# Antibody variants against an HTH LytTR-type domain-containing protein

Target sequence: MESINLENNLKLSFEKLPHTIRLIISKTDEEWVCKKETLKKLFEFVNIDQAHVFRGRLQLIKIDDRITIQIKNENISTISAKTFKEVLNKLK

Starting antibody Fv, numbered sequentially along each chain: VH: EVQLVQSGAEVKKPGSSVKVSCKASGYTFTDDDTSWVRQAPGQGLEWMGEIKHDDGTTYYAQKFQGRVTITADESTSTAYMELSSLRSEDTAVYYCARITFTGNYNIWYWGQGTLVTVSS VL: NFMLTQPHSVSESPGKTVTISCTRSSGSIDEAKVQWYQQRPGSAPTTVIYRDDNRLSGVPDRFSGSIDSSSNSASLTISGLKTEDEADYYCQSTRISRQREVFGGGTKLTVL

All structures and binding effects described here are computed predictions, not measurements.

## Round 1: light-chain E31N

What happens when a neutral amide replaces this CDR-L1 acid?

Predicted binding is sharply reduced. Light-chain E31 only grazes target E74, yet the variant cannot be placed reliably on the target. The contacts do not explain the loss. The starting design remains the parent, the best design so far and the base for the next mutation.

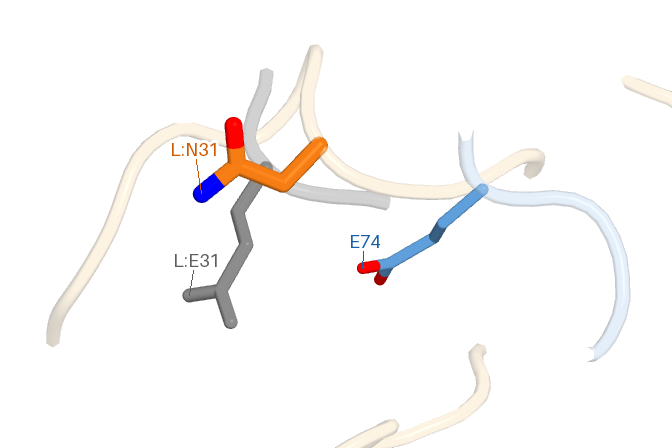
Light-chain E31N beside target E74, with the old side chain in gray, the new one in orange and target residues in blue. The close-ups each come from a single predicted structure, whose polar contacts are dashed; a bond that most other predictions lack is treated as absent in the text.

## Round 2: light-chain A32L

How does leucine fare at the neighboring position?

It is predicted to be very harmful and is dropped. Light-chain A32 rests against target E74, whereas leucine yields no dependable complex, perhaps because only a small side chain fits.

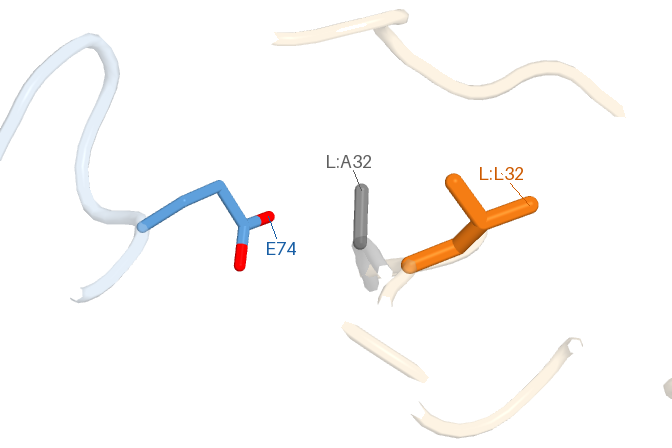
Light-chain A32L, overlaid on the parent's pose, with target E74.

## Round 3: light-chain I96F

What does an aromatic ring do here in CDR-L3?

It greatly reduces predicted binding, so the parent stays. Light-chain I96 lies against target E74. With phenylalanine the binding mode becomes uncertain, suggesting that the site prefers isoleucine's compact shape.

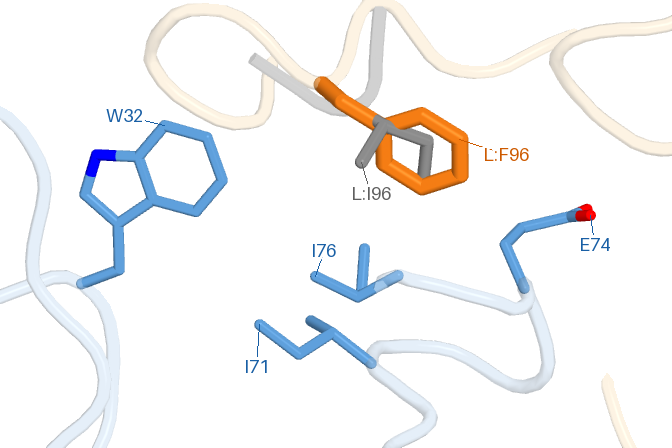
Light-chain I96F, overlaid on the parent's pose, with target W32, I71, E74 and I76.

## Round 4: heavy-chain F101Y

Does adding a hydroxyl to this CDR-H3 ring matter?

Predicted binding is greatly improved, and the variant becomes the parent. Both rings pack against target G56, R57, K72 and N73, and both residues hydrogen-bond to N73 through their backbone. The hydroxyl may suit these polar surroundings, but no new contact accounts for the gain.

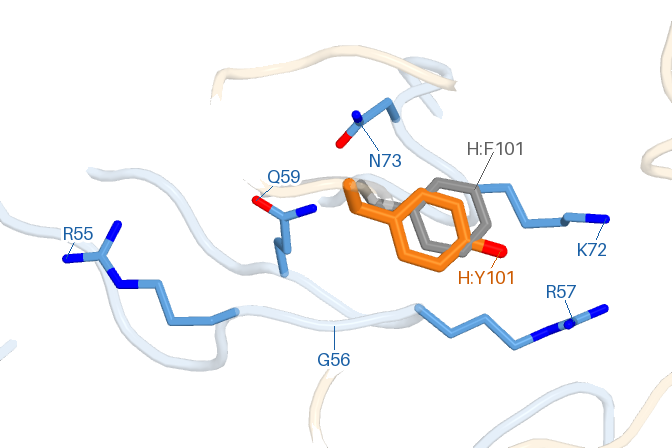
Heavy-chain F101Y among target R55, G56, R57, Q59, K72 and N73.

## Round 5: light-chain K33S

What follows from shortening this CDR-L1 lysine to serine?

The mutation is predicted to be very harmful and is discarded. Light-chain K33 forms a backbone hydrogen bond to target E74 and also packs against it. Serine gives no convincing complex, so the long side chain or its charge probably matters.

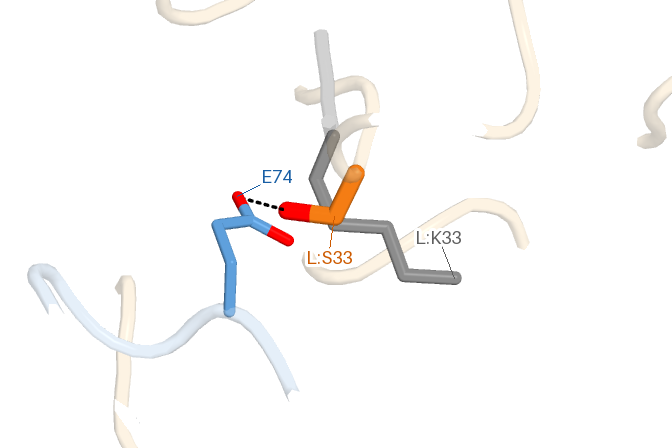
Light-chain K33S next to target E74.

## Round 6: heavy-chain D54E

How does a longer acid perform in CDR-H2?

Predicted binding is reduced, and aspartate stays. Either acid packs against target K35 and forms a salt bridge with it, but the variant loses the backbone hydrogen bond from heavy-chain Y101 to target N73. The extra length may shift the fit elsewhere.

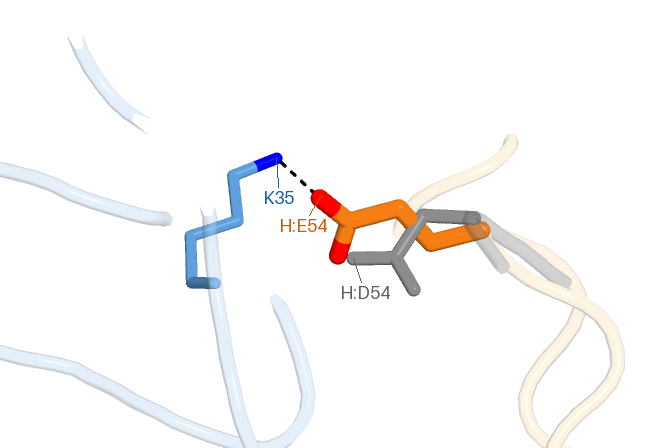
Heavy-chain D54E with target K35.

## Round 7: heavy-chain E50I

What if another CDR-H2 acid turns hydrophobic?

Predicted binding is severely reduced, so the parent stands. Light- and heavy-chain loops no longer settle reliably on the target. Heavy-chain E50 forms salt bridges with target R57 and K72, and isoleucine's inability to pair with either charge is the likely cause.

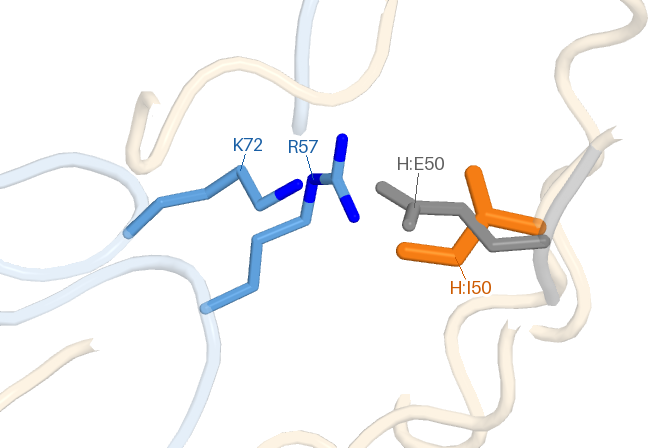
Heavy-chain E50I, overlaid on the parent's pose, with target R57 and K72.

## Round 8: light-chain Q99W

What does tryptophan do in place of this CDR-L3 glutamine?

Predicted binding is essentially unchanged, and the parent is retained. Glutamine touches target W32 and hydrogen-bonds to target R57. Tryptophan gives up that bond and spreads over target W32, I71, K72, E74 and I76, while light-chain A32 loses contact with target E74. The gains and losses may cancel.

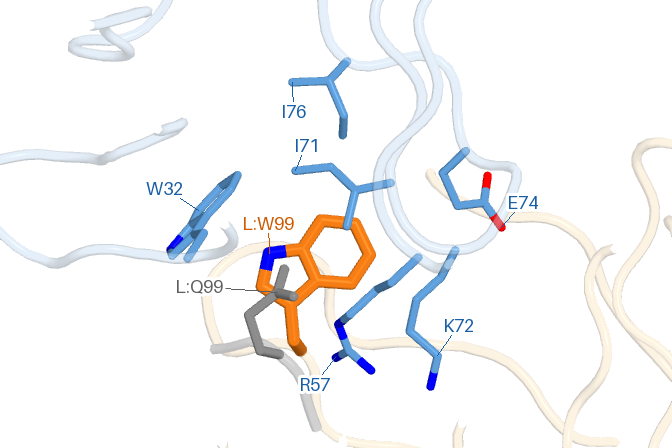
Light-chain Q99W among target W32, R57, I71, K72, E74 and I76.

## Round 9: heavy-chain D33S

How does serine compare with this CDR-H1 aspartate?

It is predicted to be very harmful and is not kept. Heavy-chain D33 forms a salt bridge with target R57. Serine leaves the complex poorly defined, probably because the negative charge is needed.

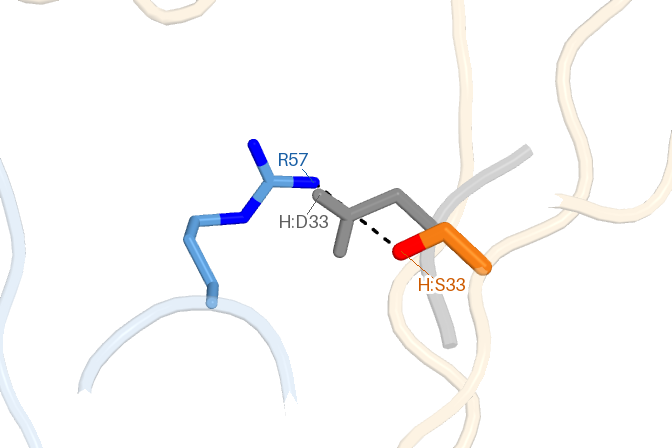
Heavy-chain D33S beside target R57.

## Round 10: light-chain E101Y

What comes of exchanging this CDR-L3 acid for tyrosine?

A large reduction in predicted binding follows, so glutamate stays. Light-chain E101 forms a salt bridge with target K72. The variant has no reliable placement, plausibly because a neutral ring cannot replace that pairing.

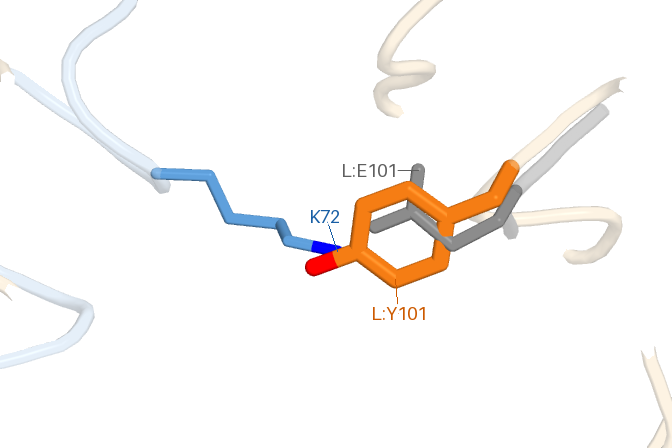
Light-chain E101Y, overlaid on the parent's pose, with target K72.

## Round 11: light-chain I96R

How does arginine fare where phenylalanine was tried?

Predicted binding is again greatly reduced, and the parent holds. Light-chain I96 now lies against target W32 and E74, while arginine produces no trustworthy complex. Both replacements are larger than isoleucine, which points to limited room.

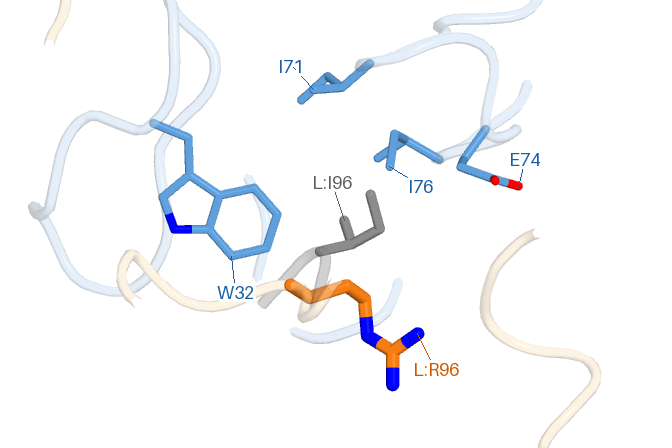
Light-chain I96R, overlaid on the parent's pose, with target W32, I71, E74 and I76.

## Round 12: light-chain T94R

What about arginine two positions earlier in CDR-L3?

This is predicted to be very harmful and is set aside. Light-chain T94 only brushes target K72. Arginine leaves the binding mode unresolved, possibly because it brings a positive charge near that lysine.

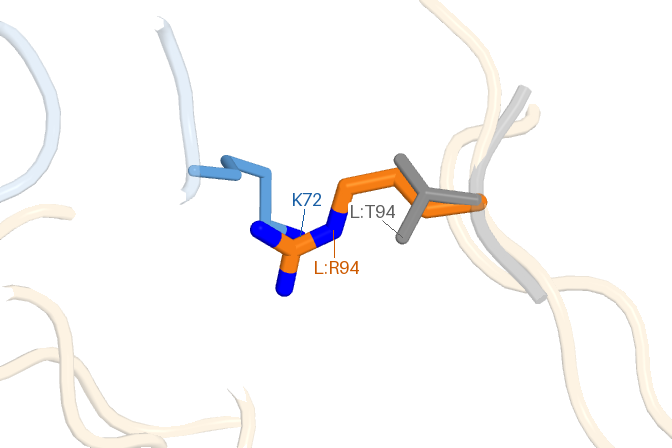
Light-chain T94R, overlaid on the parent's pose, with target K72.

## Round 13: light-chain T94F

And phenylalanine at the same position?

Predicted binding is improved, making this the new parent. The ring packs against target K72, which threonine scarcely reaches. Elsewhere, light-chain I96 gains contact with target I76, and light-chain Q99 loses its hydrogen bond to target R57. An uncharged ring probably suits the lysine's long hydrocarbon stem.

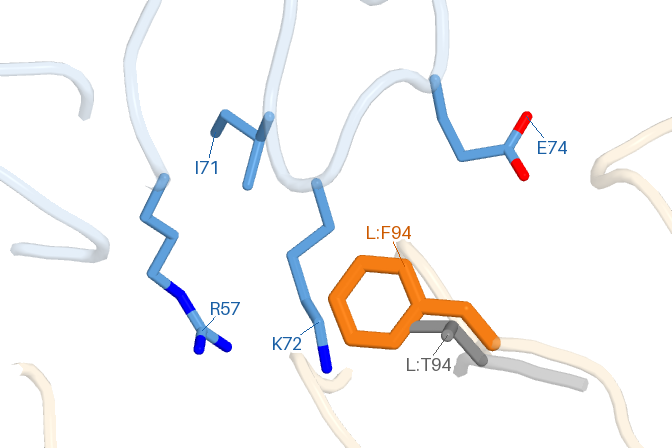
Light-chain T94F with target R57, I71, K72 and E74.

## Round 14: heavy-chain D33E + heavy-chain Y105G + light-chain S97A

What results from lengthening the CDR-H1 acid while trimming side chains in CDR-H3 and CDR-L3?

The combination is predicted to be helpful, and all three mutations enter the parent. Heavy-chain E33 keeps the salt bridge to target R57, packs against it and adds a bridge to target K72. Before and after, heavy-chain position 105 only skims target N73, as light-chain position 97 does target K27 and W32.

Light-chain Q99 regains its bond to target R57, while heavy-chain Y101 loses its packing and hydrogen bond with target N73. The added salt bridge may contribute, but no mutation here is tested alone.

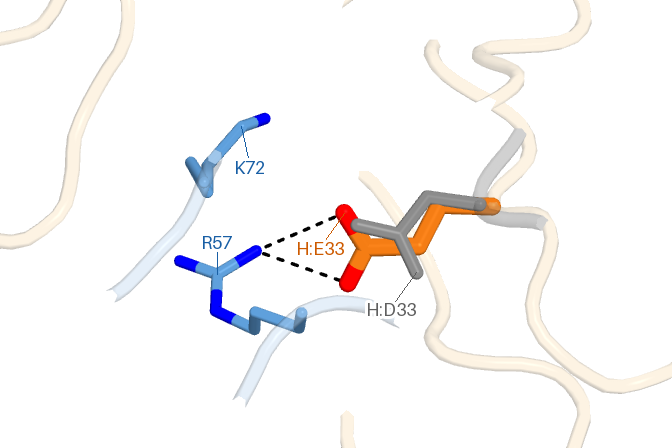
Heavy-chain D33E with target R57 and K72.

## Round 15: heavy-chain Y101F + light-chain R51I + light-chain F94L

How does removing the CDR-H3 hydroxyl combine with aliphatic side chains in CDR-L2 and CDR-L3?

Predicted binding is greatly reduced, and the parent is kept. Heavy-chain F101 still packs against target G56, R57 and K72. However, light-chain I51 loses arginine's hydrogen bond to the target N73 backbone, and light-chain L94 loses the ring's contact with target K72.

The heavy-chain E33 bridge to target K72 also disappears, as does the light-chain A32 contact with target E74. Round 4 suggests that losing tyrosine contributes, but the three effects cannot be separated.

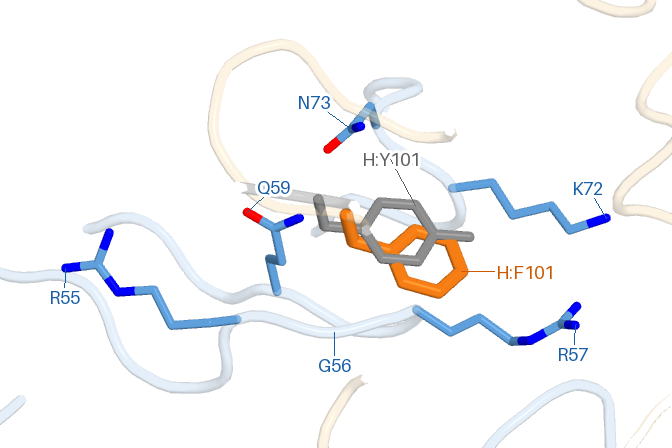
Heavy-chain Y101F among target R55, G56, R57, Q59, K72 and N73.

## The final design

The round 14 variant ranks highest, with predicted binding greatly improved over the start. It carries heavy-chain D33E + F101Y + Y105G and light-chain T94F + S97A.

Final sequence: VH: EVQLVQSGAEVKKPGSSVKVSCKASGYTFTDDETSWVRQAPGQGLEWMGEIKHDDGTTYYAQKFQGRVTITADESTSTAYMELSSLRSEDTAVYYCARITYTGNGNIWYWGQGTLVTVSS VL: NFMLTQPHSVSESPGKTVTISCTRSSGSIDEAKVQWYQQRPGSAPTTVIYRDDNRLSGVPDRFSGSIDSSSNSASLTISGLKTEDEADYYCQSFRIARQREVFGGGTKLTVL

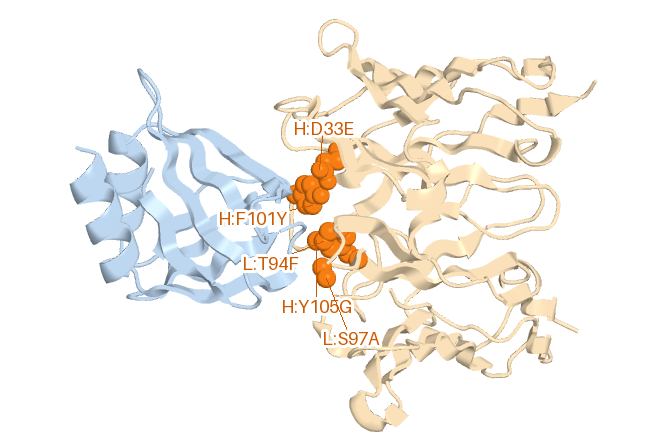
The final complex, with the target in pale blue, the binder in pale orange and side chains that differ from the start as orange spheres.

## What this target wants from a binder

The predictions favor acids facing the target's basic residues: heavy-chain E33 and E50 at target R57 and K72, light-chain E101 at target K72, and heavy-chain D31 and D54 at target K35. They also favor rings against target K72, with tyrosine at heavy-chain 101 and phenylalanine at light-chain 94.

Around target E74, the preferred light-chain residues are small A32, long, basic K33 and branched I96, with E31 retained nearby. Hydrogen bonds from heavy-chain K52, Y59 and N106 and light-chain R51 to the target backbone support the modelled interface, though none of these residues is tested alone.

The predictions argue against removing the acids that meet target R57 and K72, lengthening heavy-chain D54, enlarging light-chain A32 or I96, shortening light-chain K33, or placing a positive charge at light-chain 94. Broader contact, as with light-chain Q99W, does not by itself ensure improved predicted binding.